# Side chains at the interface of a minibinder and a Bacillales acetyltransferase

The target is an acetyltransferase from Bacillales, possibly a single domain of the full protein.

Target sequence: MDSRVQIREIEQLDVEVLHGLSTLLIDVVNDGASIGFLPPLDRKMADGYWAAVLQPEVRMWVALVDNQVCGTIQLHLAQKPNALHRAEVAKLMVHPSQRRMGIAKGLLRVVEDCAHDEERSLLVLDTREGDPSNLLYQSYGYMEAGRIPEFTKSADGDYHATVIYYKKL

The binder has 67 residues and meets the target with two helices.

Starting design: SLSPRSKEIRKVLNMMAEIVATIITFLREEYEESKGKGDKAGMKKYSDMAQVQLALMREIERQAKAQ

The two are predicted to dock like this:
């Protein structure tokens, strides 16, 4: 990871982090990211999403370069009594302008370290079929569990499968 | 599944969330304007007001999930 990148856990939002996160979300959605939003995404909708995200079971990190939010990741701790050993990795995104700095790798590392510390031995996630993130997760030891056709809609109106991954820690 | 009363409560909570999100956006904009002017009192005022709305949004979402 580039030495200019700093990763910080967000336990409480402030207006500056909120602004950075909303800008990041809007920019990655406009770039075609499949993370549960369609363009155009206005700032009010982005601010509302981030304002609601830090529930007790959710851990979140940001990656900063020159004090600018350039990436984020979430860990959702499973809460059912028979599922306390697993967690979901969600909303990994890196700003298109800050690629090739090892940001996604660093974010995955902190999420997996947190999962370990929280005694979560099974991580699950899904990502759109064909996206570069598939190669990223595979290179970090995530195993494909299956695919669900027509799971998400892209900005162009086409439907795409999601690929479900897991990793035993 | 939601009862008729739970559906009504969730609908109101969603309307509240939209209003609170709008307020958060305005407060963030006022904070940025204060920052651009070097107005530290304004920055603190709008940051403090935003913290109240951020906490309210988290509670609205928690209650919506509980329905």
């Amino acid at each position: 990871m580039d030495s200019r990148v700093q990763i910080r856990e967000i336990e409480q939002l402030d207006v500056e982090v909120l602004h950075g996160l909303s800008t990041l979300l809007i920019d990655v959605v406009n770039d075609g990211a499949s993370i549960g939003f369609l363009p155009p995404l206005d700032r009010k909708m982005a601010d509302g999403y981030w304002a609601a995200v830090l529930q007790p079971e959710v851990r979140m990190w940001v990656a900063l370069v020159d004090n600018q939010v350039c990436g984020t990741i979430q860990l959702h701790l499973a809460q059912k009594p028979n599922a306390l050993h697993r967690a979901e990795v969600a909303k990994l995104m890196v700003h298109p302008s800050q690629r090739r700095m090892g940001i996604a790798k660093g974010l995955l590392r902190v999420v997996e370290d947190c999962a370990h510390d929280e005694e979560r031995s099974l991580l699950v996630l899904d990502t759109r079929e064909g996206d570069p993130s598939n190669l990223l997760y595979q290179s970090y030891g995530y195993m494909e569990a299956g695919r669900i056709p027509e799971f998400t809609k892209s900005a162009d109106g086409d439907y795409h499968a999601t690929v479900i991954y897991y990793k035993k820690l | 599944s939601l009862s008729p009363r739970s559906k009504e409560i969730r609908k109101v909570l969603n309307m509240m969330a939209e209003i609170v999100a709008t307020i958060i956006t305005f407060l963030r904009e006022e904070y940025e304007e204060s920052k651009g002017k070097g107005d530290k009192a304004g920055m603190k005022k709008y940051s403090d007001m935003a913290q109240v709305q951020l906490a309210l949004m988290r509670e609205i979402e928690r209650q919506a999930k509980a329905q």

The target's site includes two helical patches, one formed by V15, E16, L18 and H19, the other by R43, K44, D47, G48, A51 and A52. Target loops add Q12, L13, D14, L54, Q55 and E57.

Every structure and binding effect described here is a computational prediction, not a measurement. Each mutant is compared with the working design, the best sequence so far, which is initially the starting design. Substitutions are always in the binder.

## 1. Y31K

Y31K, in helix 1, is predicted to weaken binding greatly. The tyrosine rests against target V15 and E16 and hydrogen-bonds to E16, whereas the lysine mutant cannot be placed reliably on the target. Lysine could complement the glutamate's charge, but probably makes a poor substitute for the ring's broad surface.

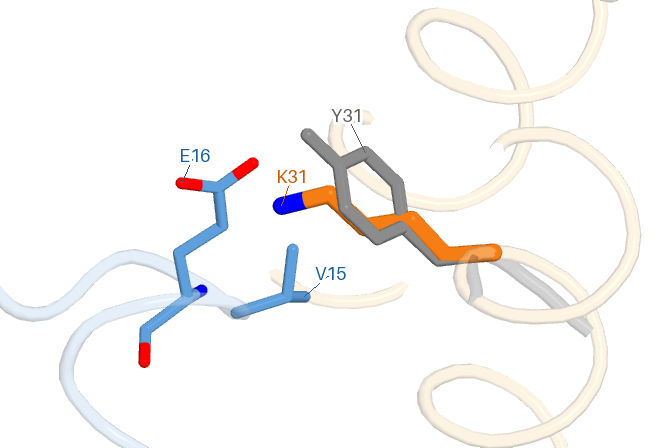
Y31K laid onto the earlier design's pose beside target V15 and E16, with the old side chain gray, the new one orange and target residues blue. In every panel, a dashed line is a polar contact in that particular model; the text follows the consensus of the predictions, so the two can differ.

## 2. R28Q and R58V

Together, R28Q in helix 1 and R58V in helix 2 leave predicted binding about unchanged. Glutamine gives up a salt bridge to target D47 and a hydrogen bond to H19, but escapes the like charge of target R43 and hydrogen-bonds to the V15 backbone. Valine loses contact with target L54, while its backbone still bonds to Q55. Gains and losses may cancel, and neither substitution is kept.

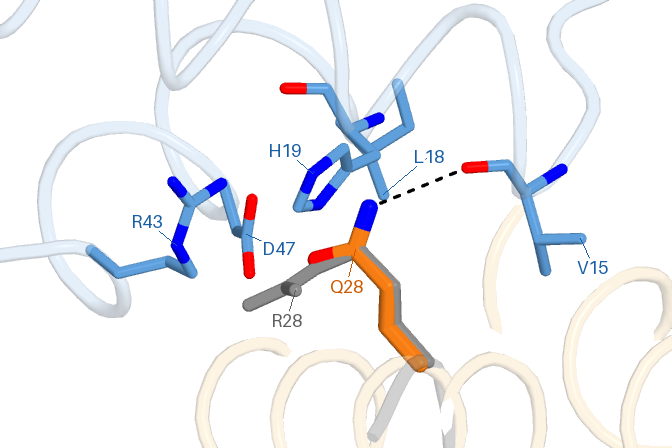
R28Q among target V15, L18, H19, R43 and D47.

## 3. M57V

With M57V in helix 2, the mutant underperforms badly in silico. Methionine covers target A51 and A52, but valine yields no dependable model of the complex. Alanines protrude very little, so a short, branched side chain may fail to reach them.

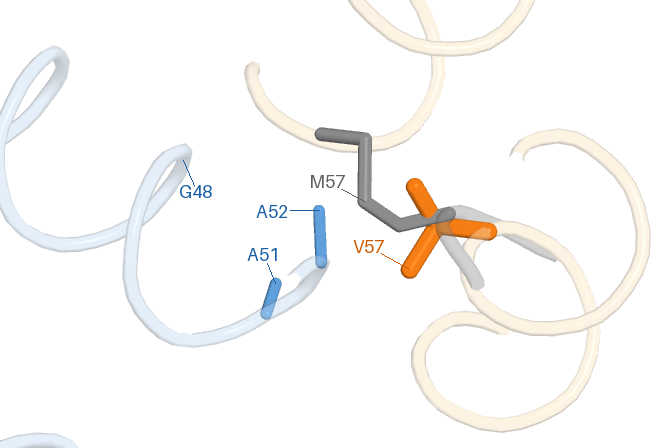
M57V opposite target G48, A51 and A52.

## 4. L54M

The predicted effect of L54M, in helix 2, is strongly positive. Both side chains lie against target L13 and A51, so contacts alone do not explain the gain; flexible methionine may fit the space better. Binder Q51 and R58 gain packing with target Q12 and A52 respectively, although binder K65 loses its salt bridge to target E57. This mutant becomes the working design.

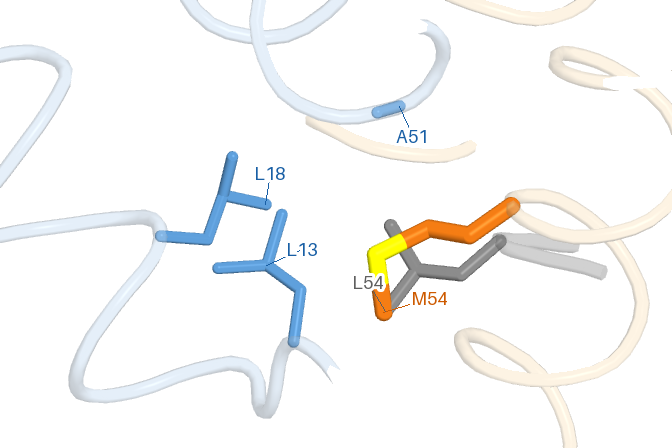
L54M with target L13, L18 and A51.

## 5. R28Y and R58M

Pairing R28Y with R58M makes little difference in silico. Tyrosine sits against target V15 and H19, giving up both the attraction to D47 and the repulsion from R43. Methionine preserves the contacts of binder R58 and adds packing against target Q55. This looks like an even trade, and the working design stays.

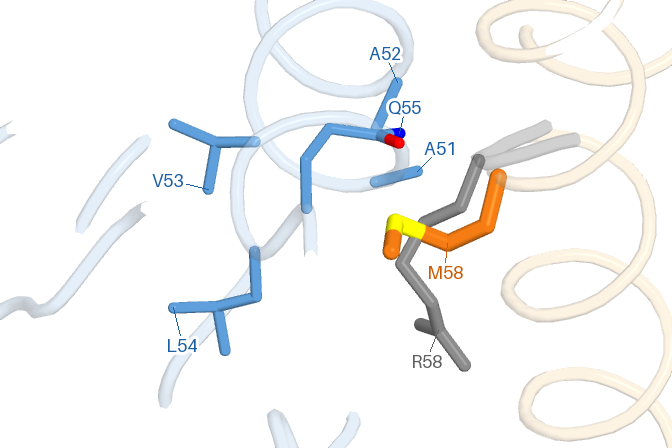
R58M near target A52, L54 and Q55.

## 6. K35H and Q51S

K35H in helix 1 and Q51S in helix 2 are together predicted to weaken binding. Histidine, usually uncharged, only grazes target E16, where lysine forms a salt bridge. Serine seems too short to reproduce glutamine's hydrogen bonds to target Q12 and the L13 backbone. Either loss could be responsible.

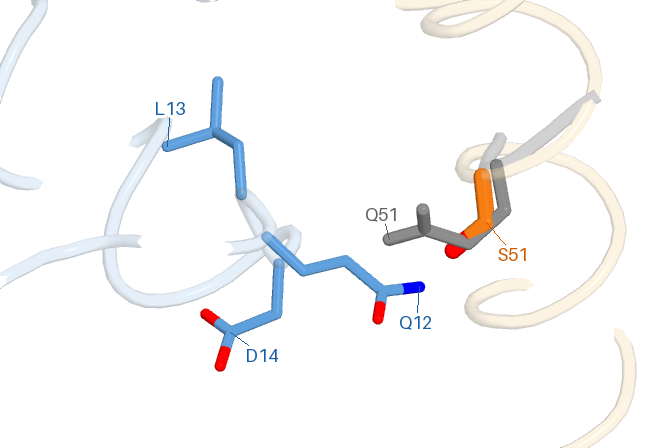
Q51S beside target Q12, L13 and D14.

## 7. Y31W and R58M

The mutant carrying Y31W and R58M underperforms in silico. Tryptophan still covers target V15 and E16 but lacks tyrosine's hydrogen bond to E16. Methionine again keeps the contacts with target A52, L54 and Q55. The missing hydroxyl is a plausible cause, though neither substitution is tested alone.

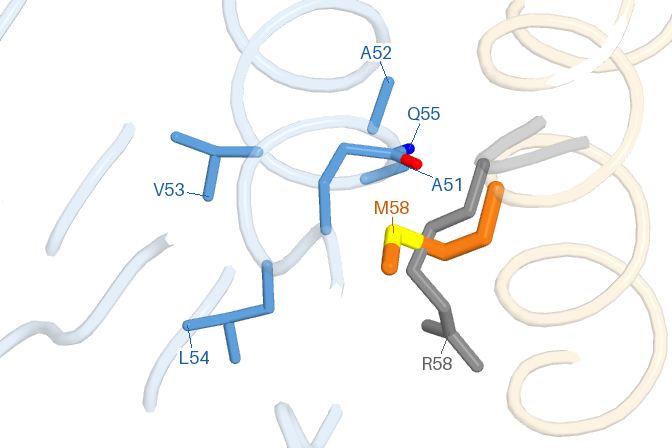
R58M facing target A52, L54 and Q55.

## 8. I24F and Y31A

For I24F with Y31A, both in helix 1, the predicted effect is strongly negative. No trustworthy bound arrangement emerges. Alanine removes the ring and hydroxyl that engage target V15 and E16. Phenylalanine might also crowd a spot where isoleucine just brushes target L18, D47 and A51, and the two effects cannot be separated.

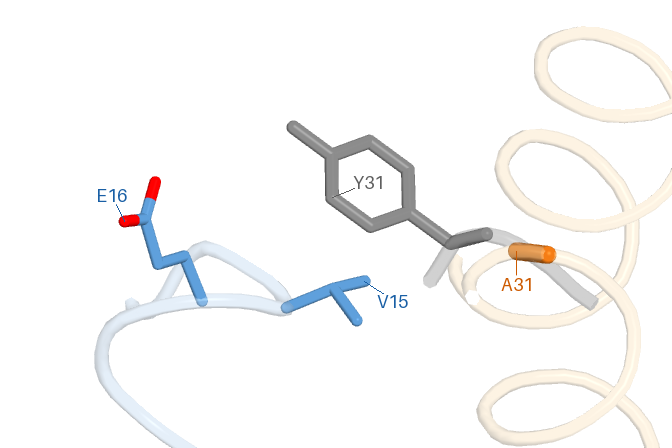
Y31A next to target V15 and E16.

## 9. T25D

In helix 1, T25D is predicted to weaken binding. Threonine hydrogen-bonds to target D47, whereas aspartate places one negative charge beside another. The likely repulsion seems to unsettle a neighbor too: binder R28 loses its salt bridge to target D47 and its hydrogen bond to H19.

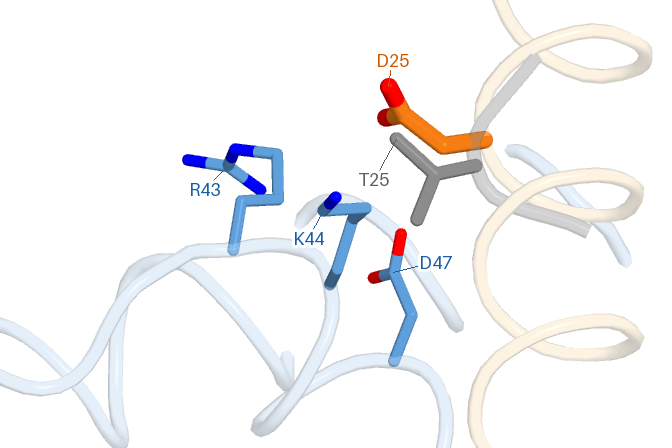
T25D near target R43, K44 and D47.

## 10. R58W

R58W underperforms the working design in silico. Tryptophan adds a hydrogen bond to the target L54 backbone and packing against Q55 and P56, but leaves target A52. Binder Q51 also stops packing against target Q12. These losses may outweigh the gains, although the contacts give no clear answer.

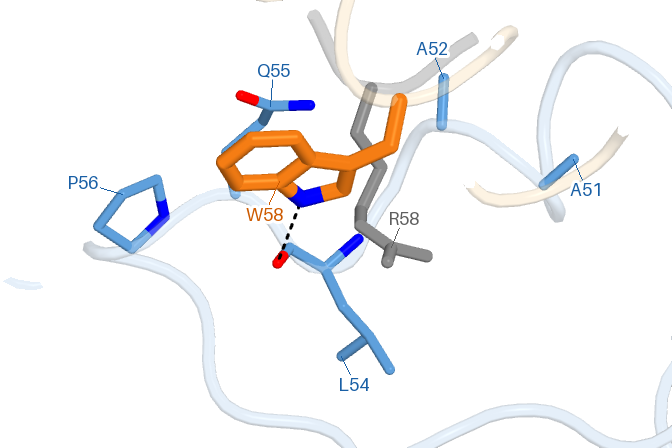
R58W alongside target A52, L54, Q55 and P56.

## 11. E32F

E32F, in helix 1, is predicted to strengthen binding. Glutamate makes only glancing contact with target E16, itself negative, while phenylalanine settles against both target E16 and H19. Binder R28 also gains contact with target V15. An uncharged ring probably covers this surface better than an acid can, and E32F joins L54M in the working design.

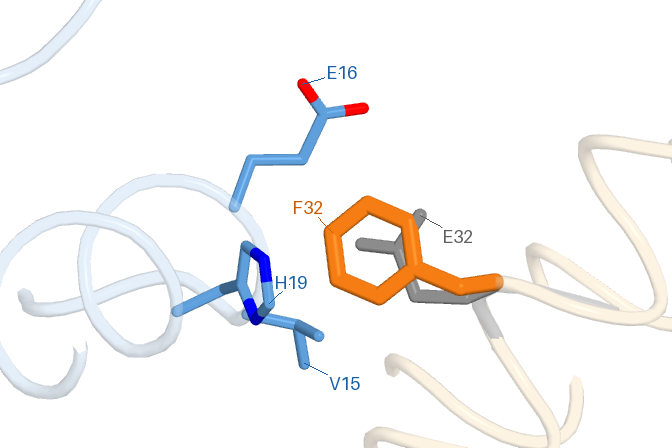
E32F with target V15, E16 and H19.

## 12. E18M

The predicted effect of E18M, in helix 1, is roughly neutral. Old and new side chains alike scarcely reach target K44, suggesting a peripheral position. The glutamate stays.

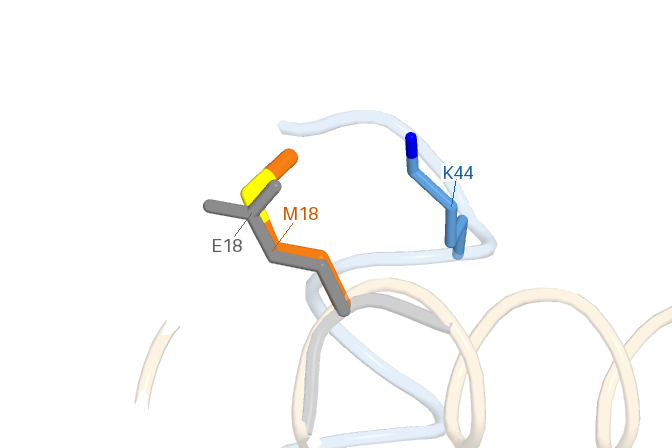
E18M near target K44.

## 13. A21Y and M57S

Combining A21Y in helix 1 with M57S has a negative predicted effect. Tyrosine leans on target G48, which alanine hardly reaches, while serine keeps target A51 but loses A52. Binder R28 also loses its hydrogen bond to target H19. Poorer coverage of the alanines would agree with M57V, but the tyrosine may contribute.

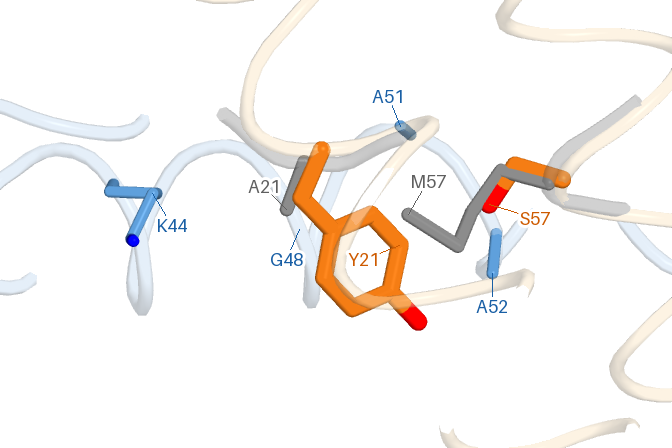
M57S and A21Y with target K44, G48, A51 and A52.

## 14. R28L and E30K

With R28L and E30K, both in helix 1, the mutant outperforms the working design in silico. Leucine retains packing against target V15, L18 and H19, shedding the bonds to D47 and H19 along with the repulsion from R43. Neither residue at binder position 30 has a lasting target contact. Elsewhere, binder S47 meets target V15, binder M54 meets target L18, and binder K65 regains target E57.

Leucine may suit this largely nonpolar patch better than arginine, glutamine or tyrosine, but an indirect effect of E30K cannot be excluded. Both substitutions are carried forward.

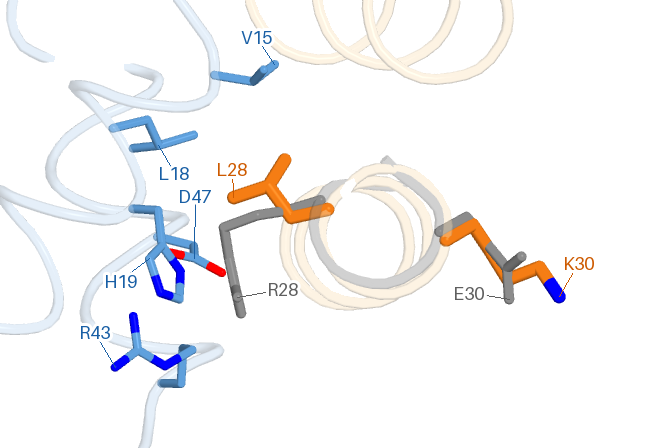
R28L and E30K with target V15, L18, H19, R43 and D47.

## 15. A50S

Predicted binding hardly moves with A50S, in helix 2. Both small side chains merely skim target V15, and the loss of binder S47's contact with that valine has no evident cost. The substitution is not kept.

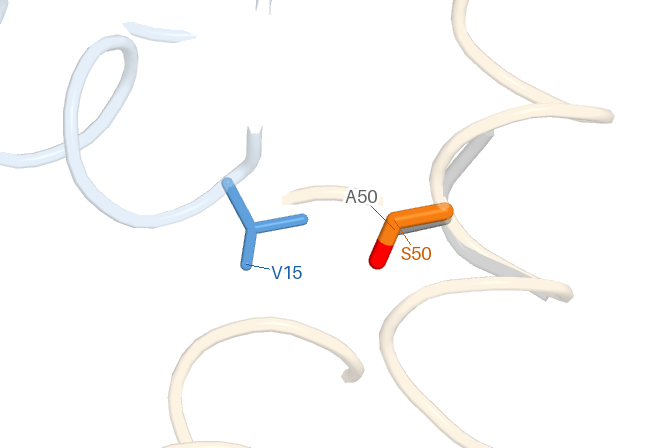
A50S beside target V15.

## 16. Y31K

Made in the current working design, Y31K is predicted to weaken binding. Lysine forms a salt bridge with target E16, but the ring's packing against V15 and E16 disappears. Binder L28 also loses target L18 and H19, and binder S47 loses target V15. Charge pairing apparently cannot replace a ring that supports the surrounding contacts.

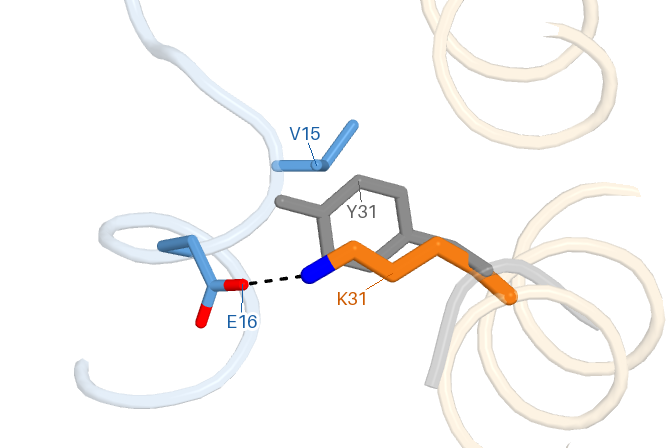
Y31K opposite target V15 and E16.

## 17. E18D and E61M

E18D together with E61M, in helix 2, performs about level with the working design in silico. Aspartate forms a salt bridge to target K44 that glutamate lacks, and methionine touches target A52 just as its predecessor does. An exposed salt bridge may be worth little in competition with water. Neither substitution is adopted.

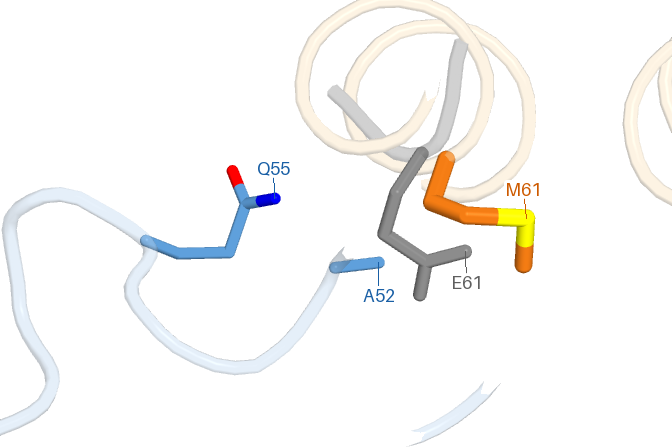
E61M near target A52 and Q55.

## What this target wants from a binder

The best design overall is mutant 14, which carries R28L, E30K, E32F and L54M. It far outperforms the starting design in silico, and its interface is modelled with confidence.

Final design: SLSPRSKEIRKVLNMMAEIVATIITFLLEKYFESKGKGDKAGMKKYSDMAQVQMALMREIERQAKAQ

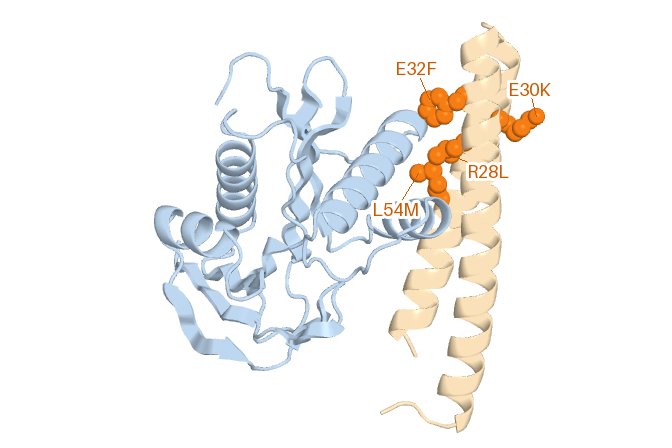
The final complex, with the target pale blue, the binder pale orange and side chains that differ from the start as orange spheres.

Around target V15, E16, L18 and H19, the predictions favor broad packing from helix 1: a tyrosine at binder position 31 for both ring and hydroxyl, a phenylalanine at 32, and a leucine at 28, tested only alongside E30K. On helix 2 they favor long, flexible, nonpolar side chains, with methionines at 54 and 57 covering target L18, A51 and A52.

The favored design keeps polar partners around this core: binder T25 for target D47, binder K35 for target E16, and binder Q51 for the target L13 backbone. Binder positions 18, 50 and 61 appear tolerant of the substitutions tried. The predictions argue against removing the ring at binder position 31, shortening 57, putting tryptophan at 58, or setting an acid opposite target D47.